# Nanobody mutations against a putative two-component response regulator

The target is a putative two-component response regulator from the Rhizobium/Agrobacterium group.

Target sequence: MQPQPQLLVVEDDGLIRLDLVDMVSDLGCFAYEASTADQAVKLLEDKNSITAILTDIDMPGAINGLGLANVAHRRWPHIKVVVISGRYNPAEGILPPGAIFLTKPVSQNSVEKALSDIGLFL

Starting nanobody, numbered sequentially along the chain: EVQLVESGGGLVQPGGSLRLSCAASGFTFSRYSMSWVRQAPGKGLEWVATIGARGEFIDYVDSVKGRFTISRDNAKKSLYLQMNSLRAEDTAVYYCAKGPGPLGRIKYRGQGTLVTVSS

Predicted complex (target, then binder):
């Protein structure tokens, strides 16, 4: 029996975060939630079961979603990251290996495909 | 079919308190994050608070922090909002919500419960 995939959804807007969490819950995943990159890092330190991160690129604070992806890659290289962006722009920063961009607007199907592409549903 | 039924609204003076309840059915309540959202007269929806499926994640819009407390009881399939130190700007219809769909619309919400804060 395969364990339920556990993700971390990182998004500062409460309505967008609710929508993303609901989508991943419908896909059979459990979602931890964070509204800042700092909260996300604390969860990653506390929870060894998280295997993927779904983060918005646009977050206020010291680091954004790209910054979070790079921190996660350095500290937890087995964790795969999907970075959601309002416009796909490779010049906004360098994704760590194995991470992908997902362009807004997101849908259940696009989230499912992105999570499948990073290997969450083996 | 997903059903959400809000209750507990009413008329209260500034500084007063109210407790809202939401009864959920038609889905596995314990698997989903739940939110309270509100709509003041003539305005759009505003997110108020979220509580995670297991109760471990809680967040509030800045304007209600320290005054409102969200909670849930998964055994009773119920969501709550304790509202203290109410202000006139808290006047709105309050909705219990499961996942707002694309474009910011609430996909699943009840009829709402009206909270009026007035002298």
């Amino acid at each position: 029996m395969q364990p339920q995939p556990q993700l971390l959804v990182v998004e500062d807007d409460g309505l967008i975060r609710l929508d993303l969490v609901d989508m991943v819950s419908d896909l059979g995943c459990f979602a931890y939630e964070a509204s800042t990159a700092d909260q996300a890092v604390k969860l990653l330190e506390d929870k060894n079961s998280i295997t993927a991160i779904l983060t918005d690129i646009d977050m206020p604070g010291a680091i954004n979603g790209l910054g979070l992806a790079n921190v996660a890659h350095r500290r937890w290289p087995h964790i795969k990251v999907v970075v959601i962006s309002g416009r796909y722009n490779p010049a906004e920063g360098i994704l760590p290996p194995g991470a992908i961009f997902l362009t807004k607007p997101v849908s259940q199907n696009s989230v499912e495909k992105a999570l499948s592409d990073i290997g969450l549903f083996l | 079919e997903v059903q959400l039924v809000e209750s507990g609204g009413g008329l209260v003076q500034p500084g007063g308190s109210l407790r809202l309840s939401c009864a959920a059915s038609g889905f596995t309540f314990s698997r989903y994050s739940m939110s309270w959202v509100r709509q003041a007269p003539g305005k759009g929806l505003e997110w108020v608070a979220t509580i995670g499926a297991r109760g471990e994640f809680i967040d509030y819009v800045d304007s209600v922090k320290g005054r409102f407390t969200i909670s849930r009881d998964n055994a009773k399939k119920s969501l709550y909002l304790q509202m203290n130190s109410l202000r006139a700007e808290d006047t709105a219809v309050y909705y219990c919500a499961k996942g707002p769909g694309p474009l910011g619309r609430i996909k699943y919400r009840g009829q709402g419960t009206l909270v009026t804060v007035s002298s």

All structures and effects on binding described here are computed predictions, not laboratory measurements.

## Round 1: Tyr32→Thr and Arg54→Lys

With Tyr32→Thr in CDR1 and Arg54→Lys in CDR2, predicted binding is much weaker. Originally, binder Tyr32 lies against target Asp22 and Ser25 and hydrogen-bonds to Asp26, while binder Arg54 rests on target Phe30. The variant has no reliable placement. Threonine may be too short to reach the aspartates, but either mutation could be responsible. The starting nanobody remains the working design.

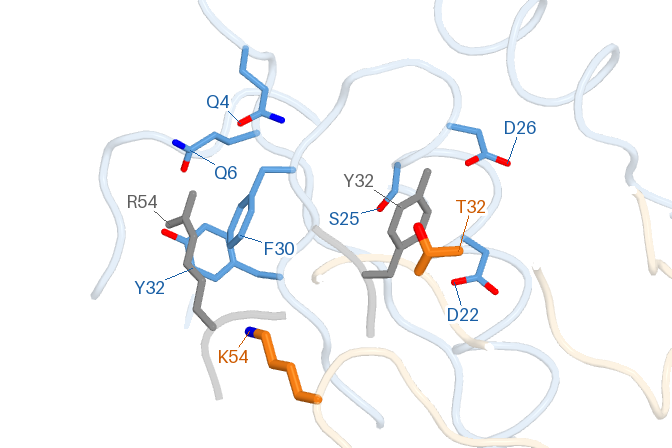
Tyr32→Thr and Arg54→Lys with target Asp22, Asp26 and Phe30, showing old side chains in gray, new ones in orange and target residues in blue. Here and below, any dashes link polar atoms that lie close in one sampled model; only those that persist from model to model count as bonds in the text.

## Round 2: Lys98→Leu

Lys98→Leu in CDR3 comes out far behind in the prediction. Binder Lys98 forms a salt bridge with Asp22 on a target helix, and with leucine there the binding mode becomes uncertain. Leucine cannot pair with a carboxylate, so the lost positive charge is a likely cause.

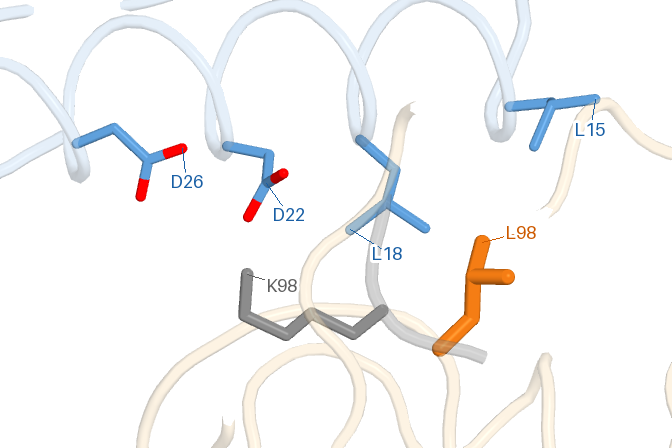
Lys98→Leu with target Leu15, Leu18, Asp22 and Asp26.

## Round 3: Lys98→Asn, Gly99→Tyr and Gly101→Arg

Combining Lys98→Asn, Gly99→Tyr and Gly101→Arg in CDR3 makes predicted binding far weaker. In the working design, Gly99 grazes target Leu18 and Asp22, and Gly101 grazes target Asp19. No dependable complex emerges for the variant. Bulky replacements for the glycines may crowd the loop, although losing the binder's Lys98 salt bridge could suffice.

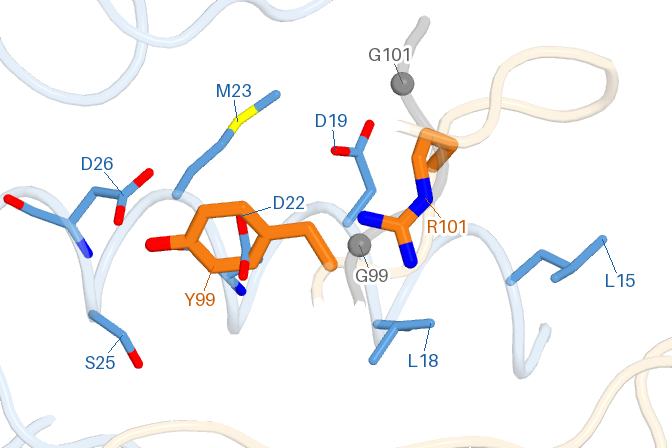
Gly99→Tyr and Gly101→Arg overlaid on the earlier pose, with target Leu18, Asp19 and Asp22.

## Round 4: Tyr32→Thr, Thr50→Asn and Glu56→Leu

Tyr32→Thr, joined by Thr50→Asn and Glu56→Leu in CDR2, falls far behind in the prediction. Binder Thr50 only skims target Gly14, Arg17 and Glu33, whereas binder Glu56 lies against the target's Tyr32 and forms a salt bridge with its Lys47. The variant cannot be placed with confidence. Removing both the CDR1 aromatic ring and a CDR2 charge is plausibly costly, but the effects are not separable.

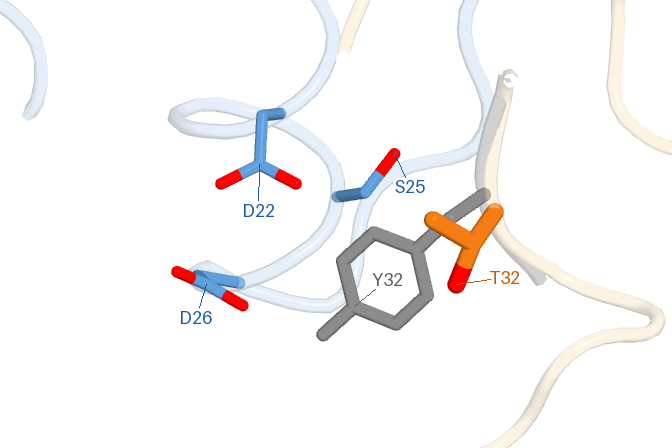
Tyr32→Thr overlaid on the earlier pose, with target Asp22, Ser25 and Asp26.

## Round 5: Tyr32→Lys and Lys98→Arg

Predicted binding is much weaker for Tyr32→Lys with Lys98→Arg. Both binder positions face the target's acidic patch around Asp22 and Asp26, yet these basic replacements give no well-defined complex. Charge alone appears insufficient, and side-chain shape may matter at either site.

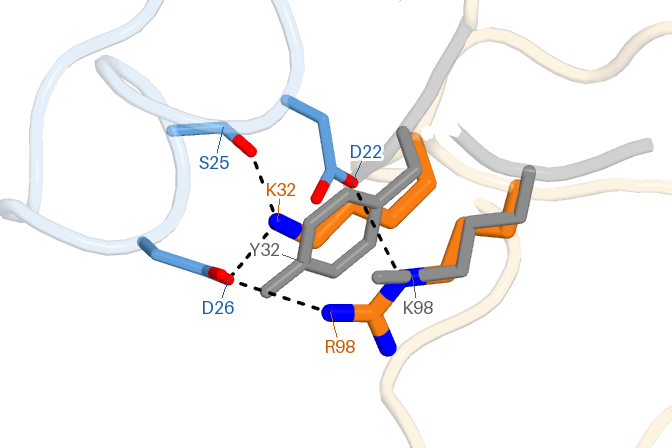
Tyr32→Lys and Lys98→Arg with target Asp22, Ser25 and Asp26.

## Round 6: Ser33→Phe, Thr50→Glu and Gly101→Lys

Ser33→Phe, Thr50→Glu and Gly101→Lys, one in each CDR, together come out behind in the prediction. Binder Ser33 makes a hydrogen bond to target Glu33 that a phenylalanine side chain cannot supply, and glutamate at binder position 50 might repel the same residue. Both explanations are tentative, since the variant's placement is unresolved.

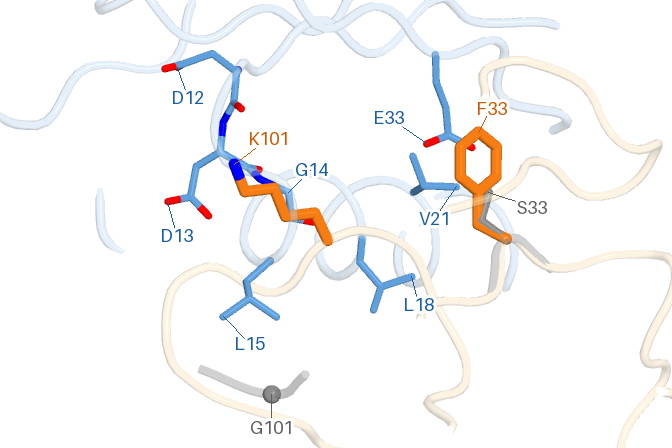
Ser33→Phe and Gly101→Lys overlaid on the earlier pose, with target Leu15, Leu18 and Glu33.

## Round 7: Gly99→Met and Pro100→Arg

The CDR3 pair Gly99→Met and Pro100→Arg gives far weaker predicted binding. Binder Pro100 sits against target Asp19, and although arginine could in principle pair with that acid, no convincing arrangement is found. Replacing flexible glycine and rigid proline with long side chains may distort the loop.

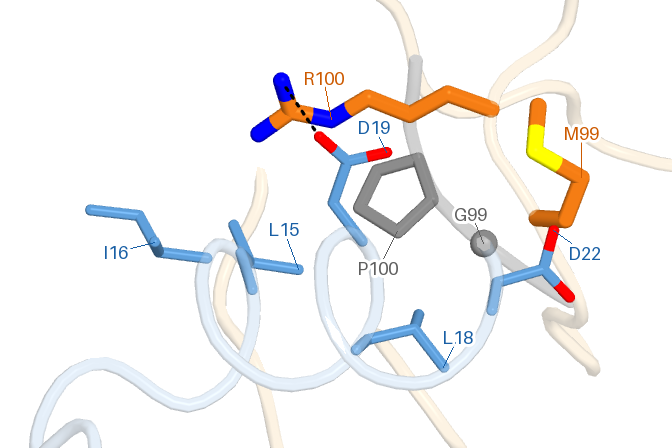
Gly99→Met and Pro100→Arg with target Leu15, Leu18, Asp19 and Asp22.

## Round 8: Leu103→Gly

With Leu103→Gly in CDR3, predicted binding is stronger. Neither residue keeps a consistent contact with the target, so contacts do not explain the gain. Glycine may let the loop settle more easily. The mutation enters the working design.

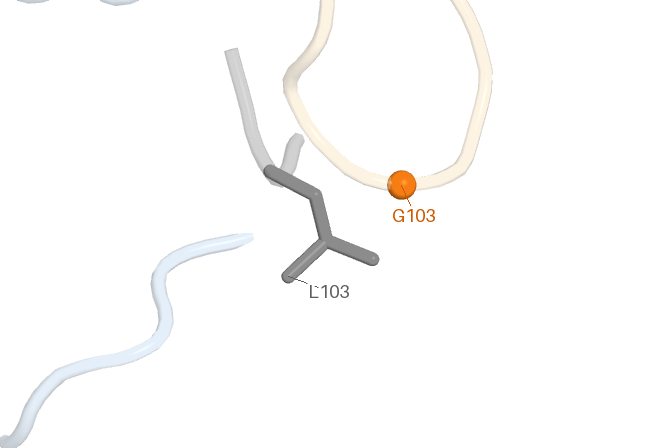
Leu103→Gly with the old binder overlaid on the new pose and no target residue near enough to draw.

## Round 9: Thr50→Lys, Phe57→Lys and Pro100→Ile

Thr50→Lys, Phe57→Lys and Pro100→Ile put the variant far behind in the prediction. The CDR2 ring of Phe57 lies across target Arg17, Glu33 and Ala34, and binder Thr50 also approaches Arg17. The variant has no trustworthy pose. The lysines may sacrifice packing and repel that arginine, while the isoleucine's own effect is unknown.

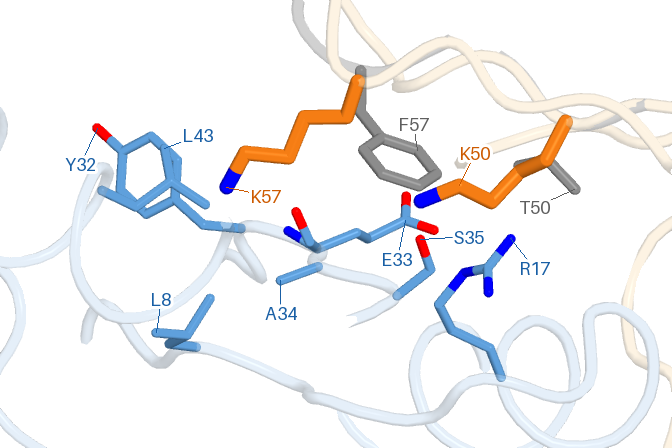
Phe57→Lys and Thr50→Lys overlaid on the earlier pose, with target Arg17, Glu33 and Ala34.

## Round 10: Tyr32→Arg, Gly99→Ala and Pro100→Leu

Tyr32→Arg, Gly99→Ala and Pro100→Leu together come out ahead in the prediction. Binder Arg32 retains the contact with target Ser25 and forms salt bridges with Asp22 and Asp26, which neutral tyrosine cannot. Binder Ala99 presses against target Asp22, and binder Leu100 reaches target Leu15 and Leu18 as well as Asp19.

Arginine's broad charged group seems suited to spanning the aspartates, and leucine to covering the helix's hydrophobic face. No single mutation can be credited, and all three are carried forward.

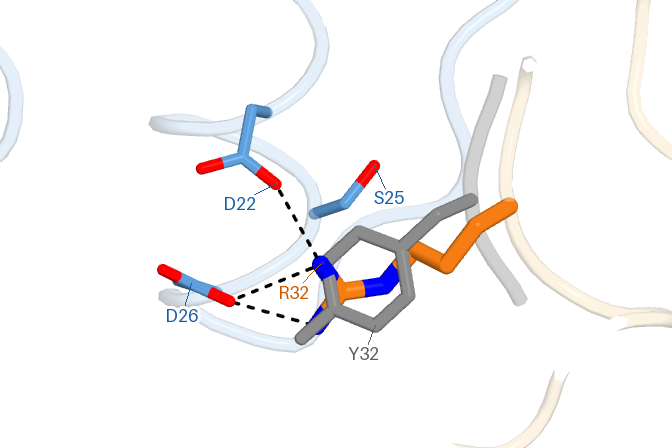
Tyr32→Arg with target Asp22, Ser25 and Asp26.

## Round 11: Pro102→Thr

Predicted binding is far weaker after Pro102→Thr in CDR3. Neither residue touches the target consistently here, but binder Leu100 loses its contact with target Leu18. This suggests an indirect effect through loop shape. The working design keeps proline.

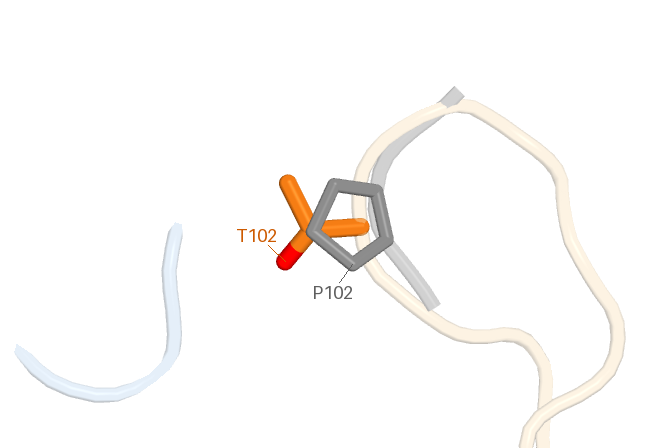
Pro102→Thr, with no target residue near enough to draw.

## Round 12: Leu100→Gly

Leu100→Gly leaves the variant far behind in the prediction. The leucine's packing against target Leu15, Leu18 and Asp19 gives way to glancing contact with Asp22 and Asp26. Binder Ala99 now meets target Leu18, and binder Ile106 meets both target leucines, but these contacts apparently cannot replace the missing side chain. Leucine is retained.

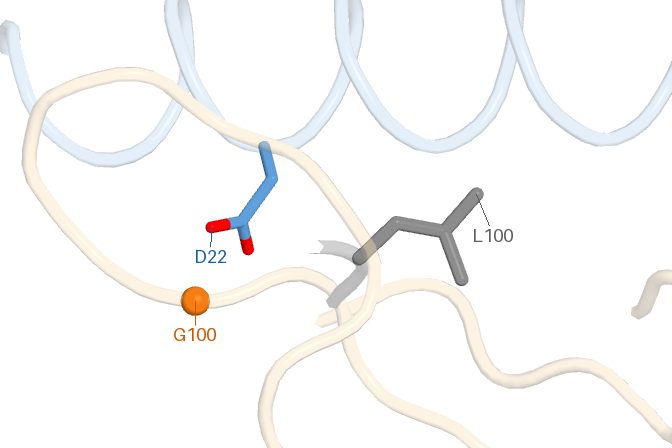
Leu100→Gly with target Asp22, the old binder overlaid on the new pose.

## Round 13: Asp59→Asn

Asp59→Asn in CDR2 makes predicted binding much weaker. Binder Asp59 hydrogen-bonds to target Ser35 in the working design and forms a salt bridge with target Arg17 in the starting complex. Asparagine has a similar size but yields no reliable pose, suggesting that the negative charge matters. Aspartate stays.

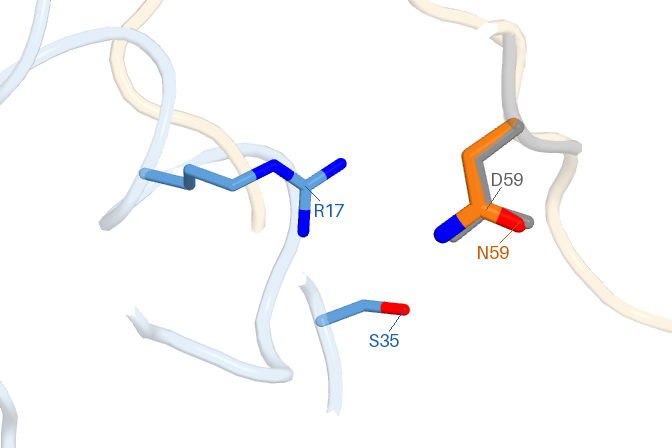
Asp59→Asn overlaid on the earlier pose, with target Arg17 and Ser35.

## Round 14: Ala97→Leu

Ala97→Leu, at the base of CDR3, comes out behind in the prediction. Leucine packs against target Leu18, which alanine only brushes. Binder Arg54 also gains a hydrogen bond to target Tyr32, and binder Lys98 a salt bridge to target Asp26. However, binder Leu100 loses contact with target Asp19, perhaps because the added bulk displaces the loop. The mutation is dropped.

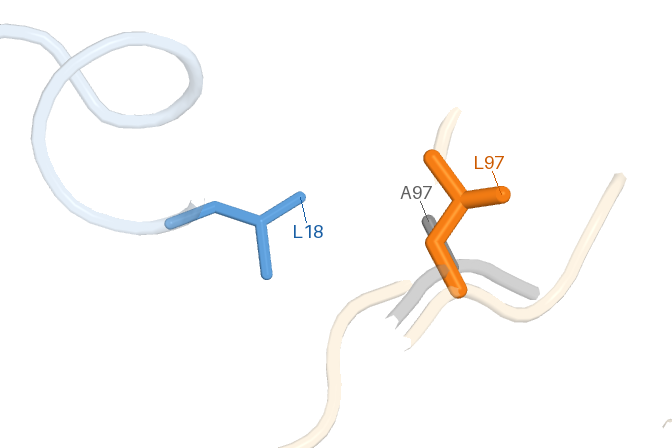
Ala97→Leu with target Leu18.

## Round 15: Arg54→Phe and Leu100→Gly

For Arg54→Phe with Leu100→Gly, predicted binding is far weaker. Phenylalanine preserves the contact with target Phe30, but glycine merely grazes target Asp22 and the pose shifts. Binder Ala99 and Ile106 move onto target Leu18 and Leu15, respectively. Given round 12, losing binder Leu100 could account for the result. Neither mutation is kept.

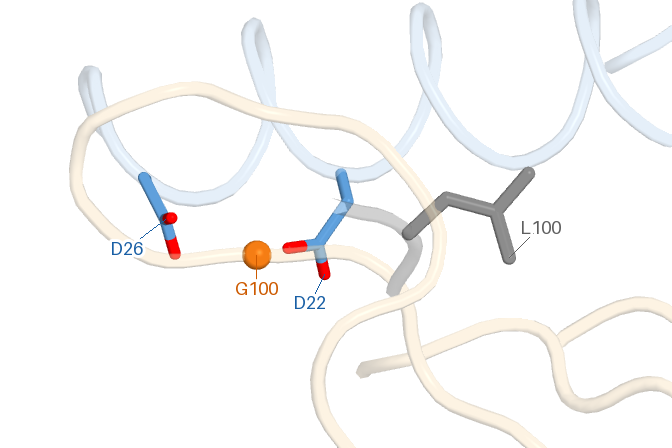
Leu100→Gly with target Asp22 and Asp26, the old binder overlaid on the new pose.

## Round 16: Ala99→Gly and Pro102→Thr

Pairing Ala99→Gly with Pro102→Thr makes predicted binding stronger. Binder position 99 goes from packing against target Asp22 to lightly touching Leu18 and Asp22. Binder Thr102 now lies against target Asp19 and hydrogen-bonds to it, and binder Arg54 gains a hydrogen bond to target Tyr32.

Only glycine at position 99 distinguishes this variant from that of round 11, so its flexibility may be what lets the threonine reach the helix. Both mutations join the working design.

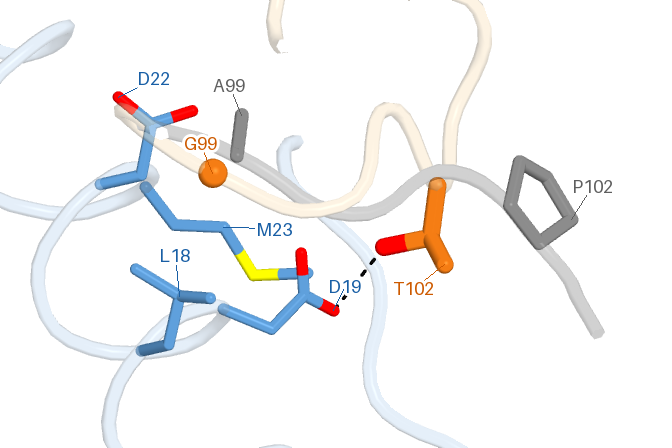
Ala99→Gly and Pro102→Thr with target Leu18, Asp19, Asp22 and Met23.

## Round 17: Phe57→Trp and Leu100→Lys

Phe57→Trp with Leu100→Lys comes out far behind in the prediction. Binder Phe57 covers target Arg17, Glu33, Ala34 and Gln39, while binder Leu100 covers target Leu15, Leu18 and Asp19. The variant's binding mode is uncertain. Tryptophan may be too large, or lysine too polar beside the leucines, and neither is adopted.

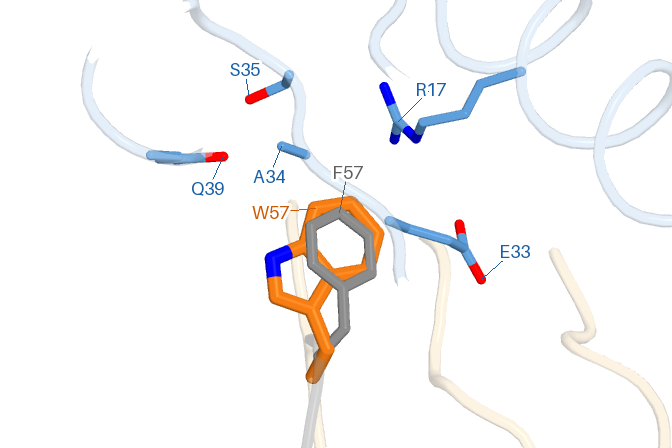
Phe57→Trp with target Arg17, Glu33, Ala34 and Gln39.

## The design with Tyr32→Arg, Pro100→Leu, Pro102→Thr and Leu103→Gly

The working design from round 16 is the best overall, with a confidently modelled interface and far stronger predicted binding than the starting nanobody.

Final sequence: EVQLVESGGGLVQPGGSLRLSCAASGFTFSRRSMSWVRQAPGKGLEWVATIGARGEFIDYVDSVKGRFTISRDNAKKSLYLQMNSLRAEDTAVYYCAKGLGTGGRIKYRGQGTLVTVSS

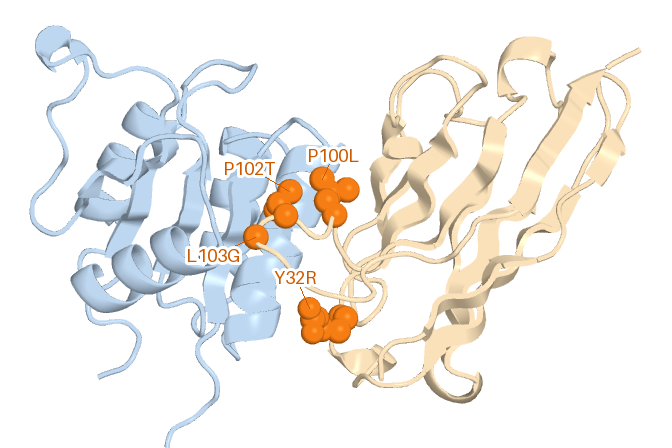
The whole final complex, with the target in pale blue, the binder in pale orange and side chains that differ from the start as orange spheres.

## What the predictions favor against this target

The predictions favor basic side chains facing the target's acidic helix. Binder Arg32 pairs with target Asp22 and Asp26, binder Lys98 with Asp22, and binder Arg105, never varied, with Asp19, Asp22 and Asp26. Target Leu15 and Leu18 call for hydrophobic cover, supplied by binder Leu100, with framework Trp47 also meeting Leu15. Elsewhere in CDR3, glycine is favored at 103, and hydrogen-bonding threonine at 102 when position 99 is glycine rather than alanine.

Around the target's strand, the favored design keeps aromatic Phe57, acidic Asp59, small polar Ser33 and Arg54, although only Asp59 among these is tested alone.

The clearest changes to avoid in the binder are removing the charge of Lys98 or Asp59, stripping away the Leu100 side chain and, less severely, enlarging Ala97 to leucine. Large residues at 99 and 101 and replacements of Thr50 appear only in combinations that fall behind in the prediction, so the case against them is less certain.